# Fitting a minibinder to a SnoaL-like protein

Let's begin with the surface our binder covers. It belongs to a bacterial SnoaL-like domain-containing protein, and it is made of several strands, a stretch of helix and a little loop, with hydrophobic, polar and charged side chains among them.

Here is the target: MSLEILEAKEAIREVIDMFSTLEIDVPAQMKYFTEDAHVMVHMGGKLVMDIKGRDELEKQFSAFTGGIKAAHHMNGQQVITIDGDTAVDVHYCRAALVTEEDGHDVVSDNYIRYTDKLVCVNGEWKISERDQHFVITKKQTL

And here is our starting minibinder, 85 residues long: MKKRKRKLFLVLVFEDGEEEEEAIRKIKEEAASIQDKIVETEEELEKNKAAVGDLVKKYLPGYTFEVEPIFHAKAVFVVVNLKKK

The two are predicted to dock like this:
Amino acid sequence: MSLEILEAKEAIREVIDMFSTLEIDVPAQMKYFTEDAHVMVHMGGKLVMDIKGRDELEKQFSAFTGGIKAAHHMNGQQVITIDGDTAVDVHYCRAALVTEEDGHDVVSDNYIRYTDKLVCVNGEWKISERDQHFVITKKQTL
Amino acid sequence: MKKRKRKLFLVLVFEDGEEEEEAIRKIKEEAASIQDKIVETEEELEKNKAAVGDLVKKYLPGYTFEVEPIFHAKAVFVVVNLKKK
Repeated sequence: MSLEILEAKEAIREVIDMFSTLEIDVPAQMKYFTEDAHVMVHMGGKLVMDIKGRDELEKQFSAFTGGIKAAHHMNGQQVITIDGDTAVDVHYCRAALVTEEDGHDVVSDNYIRYTDKLVCVNGEWKISERDQHFVITKKQTL
Repeated sequence: MKKRKRKLFLVLVFEDGEEEEEAIRKIKEEAASIQDKIVETEEELEKNKAAVGDLVKKYLPGYTFEVEPIFHAKAVFVVVNLKKK
């Protein structure tokens, strides 16, 4: 593995981990996407979001997160394949989201698989396509 | 009676993978008041589902459809599953 490829993989890992570290700060997360990014979200095997463009992505994800009282995202393994100025990152994240229902806090504990396509633009790696699957979701009243 | 505030997200899904870009644009434009709407009751949800159904009949008359709500966190995804007649 060349130093160039190793540096690219490290940069991509940082993009993915910084997105998750920002938690629900959706405006801050948008810099990791291309302007024409395409994001899909599946829950229970069904497509529930199909978003074209970074502006629409910010709008819809901000709307989704507006009801979240607390969030914790823990990224897992990342498998990165690089082909010149494009890449694919497959990773998992365990996301805990706390909301209020009927006067009680409820946590959803989500095991999410991401397939991200990335492009290198002016020396920076950005997500051009994200296919996000909620694989397992467990709900508990606190 | 319990109240559950949820933000409504509209999703159009074409079973055969074809997209009707112009019709989708018109539906999303006319459904702007439905997208991101806070719904608190089953009655409100059903009213919004019916309104979406009417828009689909208007702009996609060549399709049969089913409207399925999918709940997650503080969201309800109103998924319209479309099949060409």

Every structure and binding effect we discuss is predicted by computation, and none has been measured at the bench. Each mutant is made from the best design so far and compared with it.

## Glu68Leu

Adding Glu68Leu to the binder should make binding weaker. The replacement trades a negative charge on the binder's third strand for a hydrophobic side chain. Neither version can be placed reliably on the target, so we have no contacts to explain the result. We keep the glutamate.

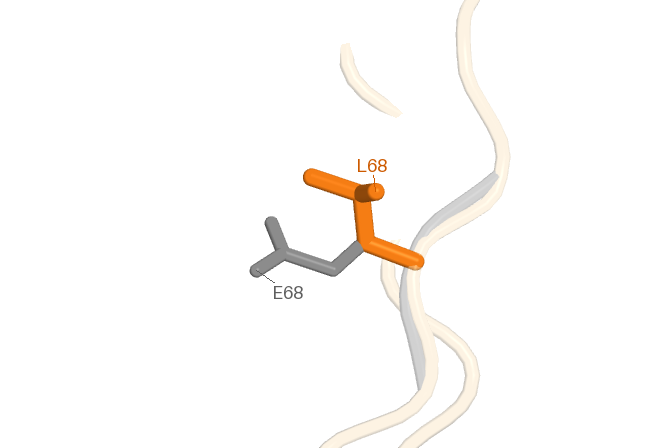
Glu68Leu, with the old binder laid onto the new pose, the old side chain gray and the new one orange; target residues, blue in the close-ups, are too distant to appear here. The close-ups each come from a single predicted structure, whose polar contacts are dashed; the text counts only contacts that most of the models share.

## Val79Met

In the Val79Met mutant, the binder's predicted hold on the target is weaker. Valine generally suits a strand, so a flexible methionine may sit less well in the binder's fourth strand. With the docking still uncertain, that is only a guess. Valine stays.

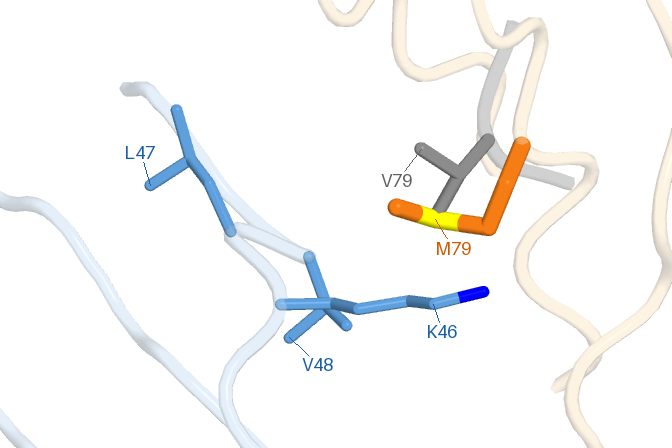
Val79Met, shown with target Lys46, Leu47 and Val48.

## Val13Ala

The Val13Ala mutant is predicted to engage the target more strongly than the best design so far. We now get a credible pose, yet the new alanine, on the binder's first strand, makes no consistent contact with the target. Its contacts don't explain the gain, which may be indirect. We carry Val13Ala forward.

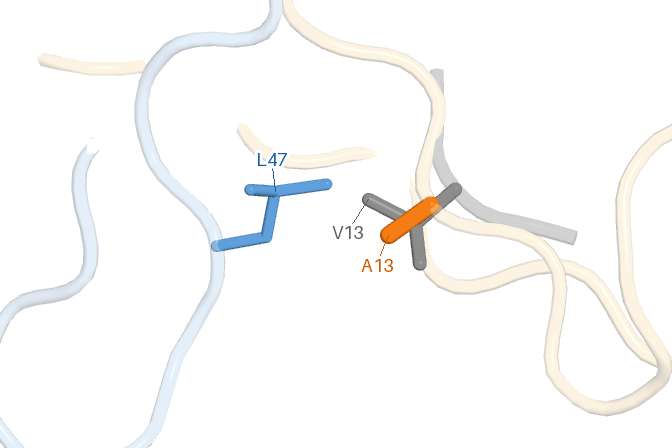
Val13Ala, shown with target Leu47.

## Ala73Met

Ala73Met likely favors complex formation. In this binder loop, alanine only grazes target Phe64, Thr99 and Glu101, whereas methionine settles against target Phe64, Ile68, Leu97 and Ser108. The longer side chain seems to fill a largely hydrophobic space that alanine leaves open. Nearby, binder His72 picks up target Thr137, and binder Lys74 lets go of target Gly67. We keep this replacement too.

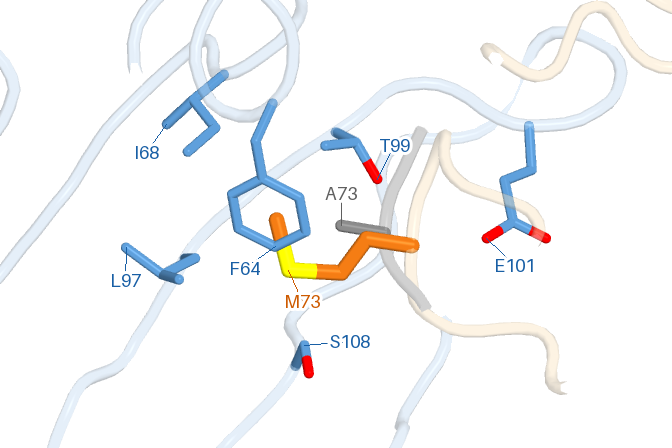
Ala73Met among target Phe64, Ile68, Leu97, Thr99, Glu101 and Ser108.

## Phe9Ser

If we make Phe9Ser, binding is probably severely compromised. From the binder's first strand, phenylalanine lies against target Met49, Gln60, Ala63 and Phe64. With serine, the binder no longer has a well-defined position. A small polar group presumably cannot cover this mostly nonpolar patch between target strand and helix, so the ring stays.

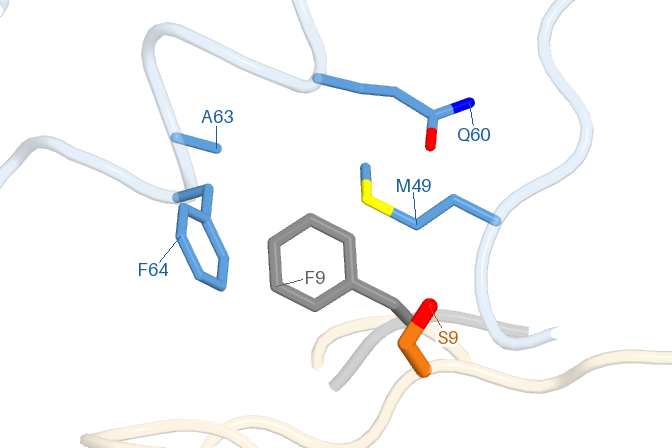
Phe9Ser, shown with target Met49, Gln60, Ala63 and Phe64.

## Met73Asn

Putting Met73Asn into the binder should weaken binding. Asparagine touches target Thr99 and hydrogen-bonds to Ser108, but gives up methionine's contacts with target Phe64, Ile68 and Leu97. Next door, binder His72 also stops packing against target Phe64, Phe134 and Thr137. The hydrogen bond apparently doesn't repay what the shorter side chain loses. We stay with methionine.

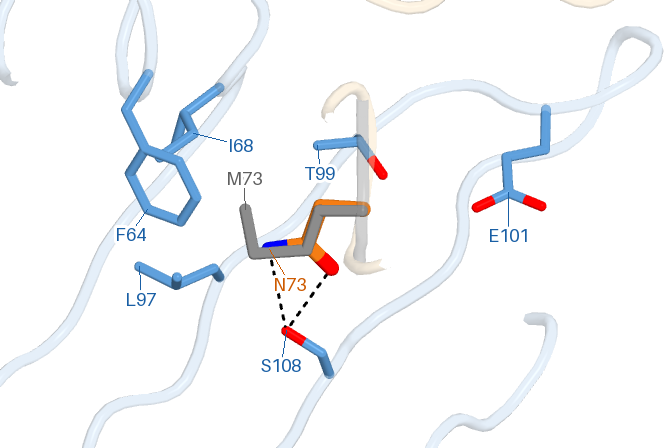
Met73Asn among target Phe64, Ile68, Leu97, Thr99 and Ser108.

## His72Phe

With His72Phe, the binder's modelled hold on the target is stronger. Histidine, on the binder's third strand, rests against target Met43, Phe64, Phe134 and Thr137 and hydrogen-bonds to Asn110. Phenylalanine keeps the hydrophobic partners, leaves Thr137 and simply packs against Asn110.

A nonpolar ring may suit those methionine and phenylalanine neighbours better, at least in this version of the binder. We carry it forward, although binder Asp36 loses its salt bridge to target Lys59.

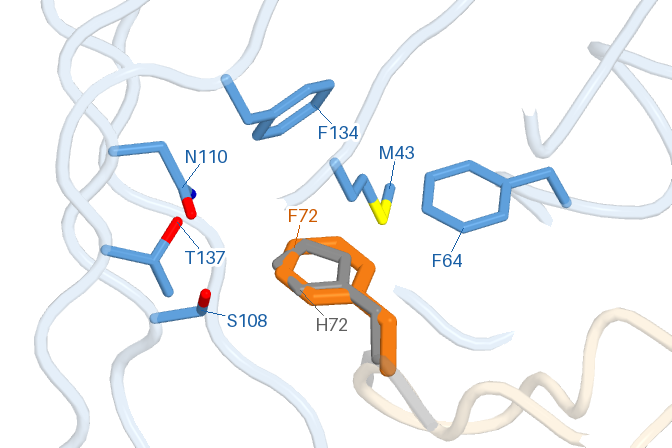
His72Phe among target Met43, Phe64, Asn110, Phe134 and Thr137.

## Phe72Ser

The Phe72Ser mutant is expected to engage the target far less strongly than the best design so far. We remove the ring that meets target Met43, Phe64, Asn110 and Phe134, and no dependable pose remains. Serine is probably much too small to fill that pocket. We keep phenylalanine.

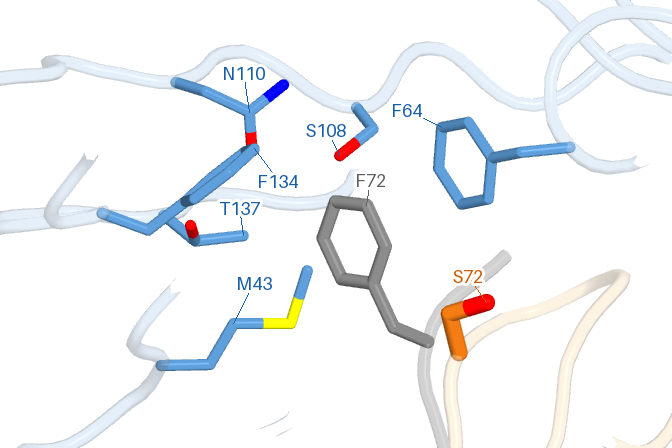
Phe72Ser, laid onto the earlier design's pose, with target Met43, Phe64, Asn110 and Phe134.

## Phe72Asp

Phe72Asp likely disfavors complex formation. Aspartate still touches target Met43 and finds a salt bridge with target Lys139, but the ring's other contacts disappear. Binder Met73 shifts from target Ile68 to Thr99, and binder Lys7 loses its hydrogen bond to the backbone of target Ala63. The new charge pair may explain why aspartate does less harm than serine, but phenylalanine stays.

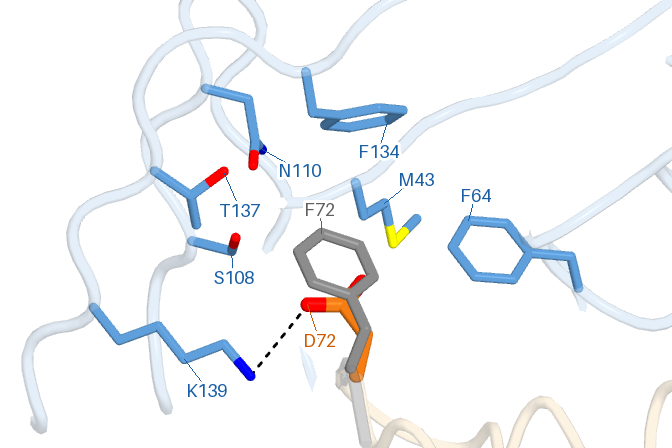
Phe72Asp, shown with target Met43, Phe64, Asn110, Phe134 and Lys139.

## Glu68Trp

If we make Glu68Trp, binding probably suffers. With a pose in hand, we can now see binder Glu68 lying along target Lys46 and forming a salt bridge with it. Tryptophan finds no lasting target contact, and the hydrogen bond from binder Lys7 to target Ala63 goes too. Bulk seems a poor substitute for complementary charge here, so we keep glutamate.

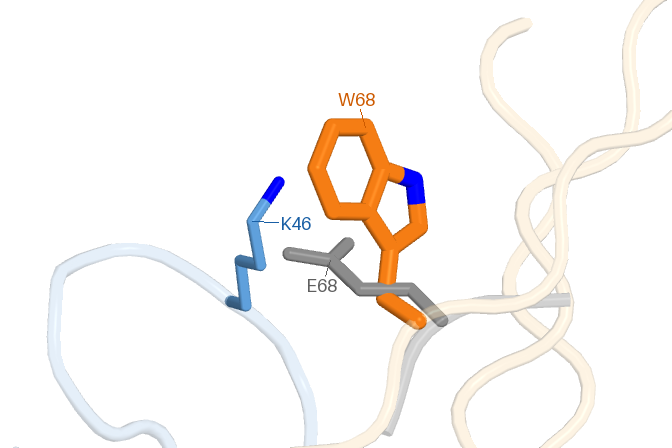
Glu68Trp, shown with target Lys46.

## Asp36Phe

Adding Asp36Phe to the binder should make binding tighter. This aspartate, on the binder's second strand, has already lost its salt bridge and only brushes target Lys59 and Ala63. Phenylalanine lies against Lys59, Gln60 and Ala63 of the target helix.

Remember that lysine and glutamine have nonpolar stems, which plausibly give a ring somewhere to rest. Binder Glu68 stops packing against target Lys46, though their salt bridge survives. We carry Asp36Phe forward.

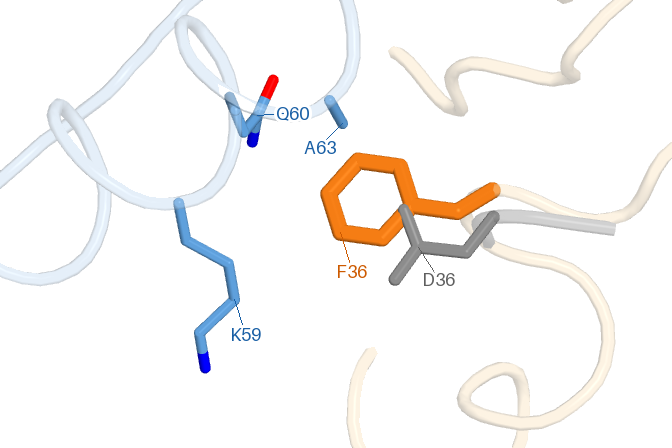
Asp36Phe, shown with target Lys59, Gln60 and Ala63.

## Phe72Tyr

In the Phe72Tyr mutant, the binder's computed hold is essentially unchanged. Tyrosine keeps phenylalanine's contacts, adds target Ser108 and Thr137, and hydrogen-bonds to target Ser108 and Asn110. Why no gain? The cost of taking a hydroxyl out of water may offset those bonds, and binder Phe36 also slips off target Lys59. We stay with phenylalanine.

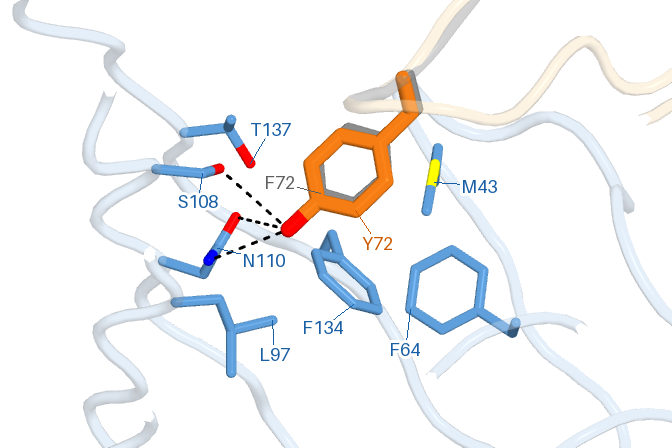
Phe72Tyr among target Met43, Phe64, Ser108, Asn110, Phe134 and Thr137.

## Phe72His

The Phe72His mutant is predicted to engage the target about as strongly as the best design so far. Histidine keeps target Met43, Phe64 and Phe134, regains Thr137 and again hydrogen-bonds to Asn110, while binder Phe36 loses target Lys59.

Notice that this undoes a replacement that helped earlier. Phenylalanine's advantage may depend on the rest of the binder, which now includes Phe36, but the contacts don't settle the matter. Phe72 stays.

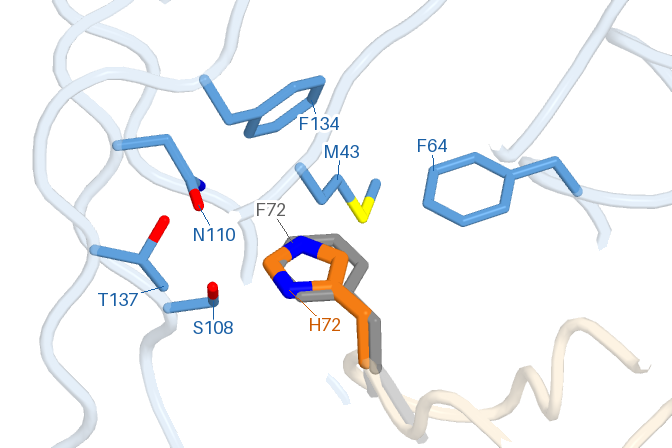
Phe72His among target Met43, Phe64, Asn110, Phe134 and Thr137.

## Met73Gln

Met73Gln likely leaves complex formation about the same. Methionine lies against target Ile68, Leu97 and Ser108. Glutamine instead packs against target Thr99 and Ser108, hydrogen-bonding to both and to the backbone of Leu97, while binder Phe72 picks up target Leu97.

Since the shorter alanine and asparagine both fare worse than methionine, reach may matter more here than hydrophobicity. With nothing gained, we keep methionine.

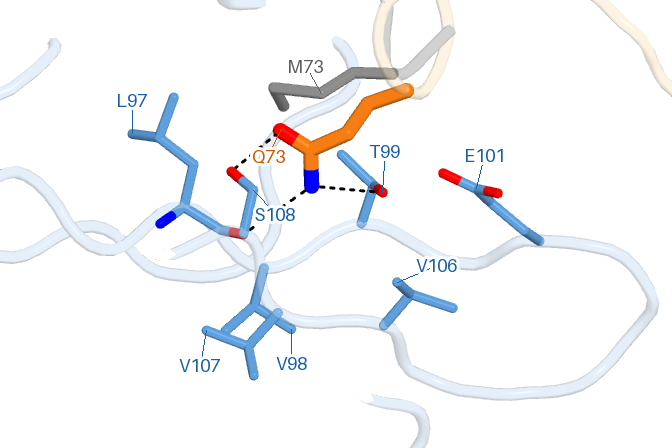
Met73Gln, shown with target Leu97, Thr99 and Ser108.

## Ile70Tyr

If we make Ile70Tyr, binding is probably little affected. Isoleucine, on the binder's third strand, sits against target Lys46 and Val48. Tyrosine keeps both and extends to target Met43 and Gly44. Binder Glu68 regains its packing with target Lys46, but binder Phe36 loses target Lys59. The changes may simply balance, and isoleucine stays.

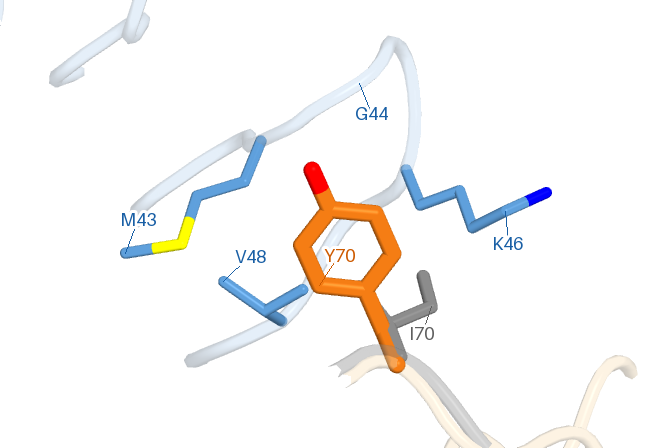
Ile70Tyr, shown with target Met43, Gly44, Lys46 and Val48.

## Phe9Ile

Introducing Phe9Ile should make binding much weaker. Phenylalanine presses against target Met49, Ala63 and Phe64, whereas isoleucine only skims target Met49, Gln60 and Phe64. Set this beside the serine mutant, and hydrophobicity alone looks insufficient: the position seems to need the ring's reach and flat face. We keep Phe9.

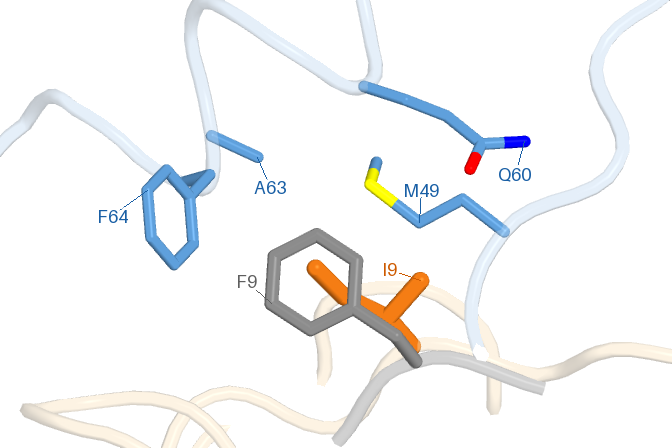
Phe9Ile, shown with target Met49, Gln60, Ala63 and Phe64.

## Phe77Val

In the Phe77Val mutant, the binder's predicted hold is far weaker. From the binder's fourth strand, phenylalanine spans target Met43, Val48, Met49 and Phe64, while valine reaches only Val48. Binder Val11 and Ala13 also lose target Leu47, and binder Val79 loses target Val48, although binder Glu68 packs against target Lys46 again. The large ring may help seat the surrounding sheet, and we retain it.

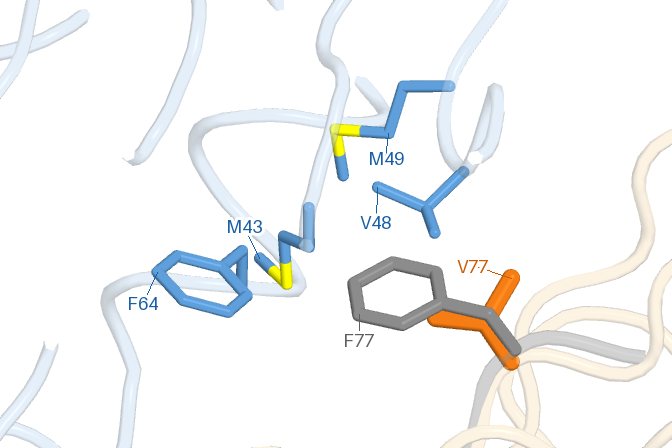
Phe77Val, shown with target Met43, Val48, Met49 and Phe64.

## Lys74Gln

Lys74Gln likely makes little difference to complex formation. In this binder loop, either residue touches target Thr99 and hydrogen-bonds to the backbone of target Glu100, so the positive charge appears dispensable. Elsewhere, binder Glu68 gains packing with target Lys46, and binder Ala13 loses target Leu47. Lysine stays.

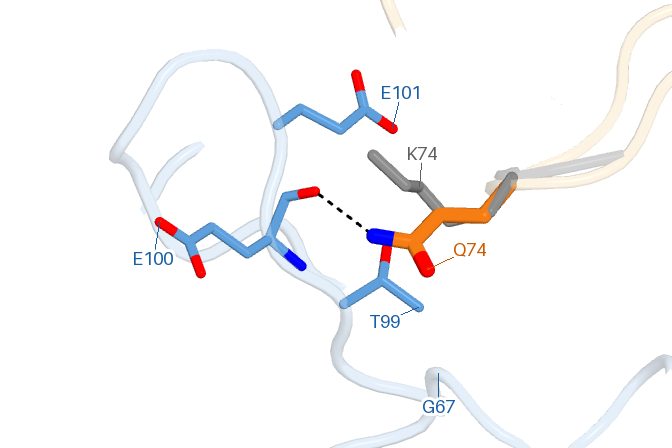
Lys74Gln, shown with target Gly67, Thr99, Glu100 and Glu101.

## What this target wants from a binder

Our best design overall combines Val13Ala, Asp36Phe, His72Phe and Ala73Met. It is predicted to bind far better than the starting design, through a confidently modelled interface.

Here is its sequence: MKKRKRKLFLVLAFEDGEEEEEAIRKIKEEAASIQFKIVETEEELEKNKAAVGDLVKKYLPGYTFEVEPIFFMKAVFVVVNLKKK

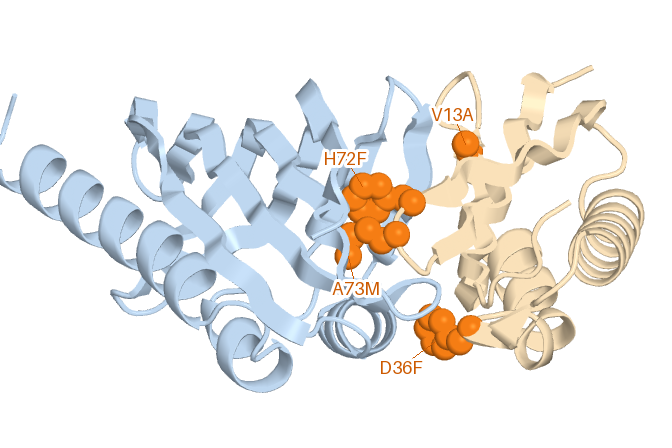
The whole final complex, with the target pale blue, the binder pale orange and the side chains that differ from the start as orange spheres.

So what should we take home? Above all, the predictions favor aromatic rings gathered around target Phe64. Binder Phe9 and Phe77 bridge from it to target Met49, while binder position 72 also meets target Met43 and Phe134. In the final design, phenylalanine, tyrosine and histidine are expected to serve about equally at 72.

Around that core, the predictions favor a long side chain at binder position 73, either methionine or glutamine, reaching target Leu97 and Ser108. They also favor phenylalanine at 36 against the target helix, glutamate at 68 opposite target Lys46 and, for less clear reasons, alanine at 13 and valine at 79. There is some freedom at binder positions 70 and 74, which tolerate tyrosine and glutamine respectively.

They argue against shrinking the core rings, even to other hydrophobic residues, against shortening binder residue 73, and against trading the charge at 68 for hydrophobic bulk. And they suggest that, on this surface, a new hydrogen bond or salt bridge is unlikely to repay lost aromatic packing.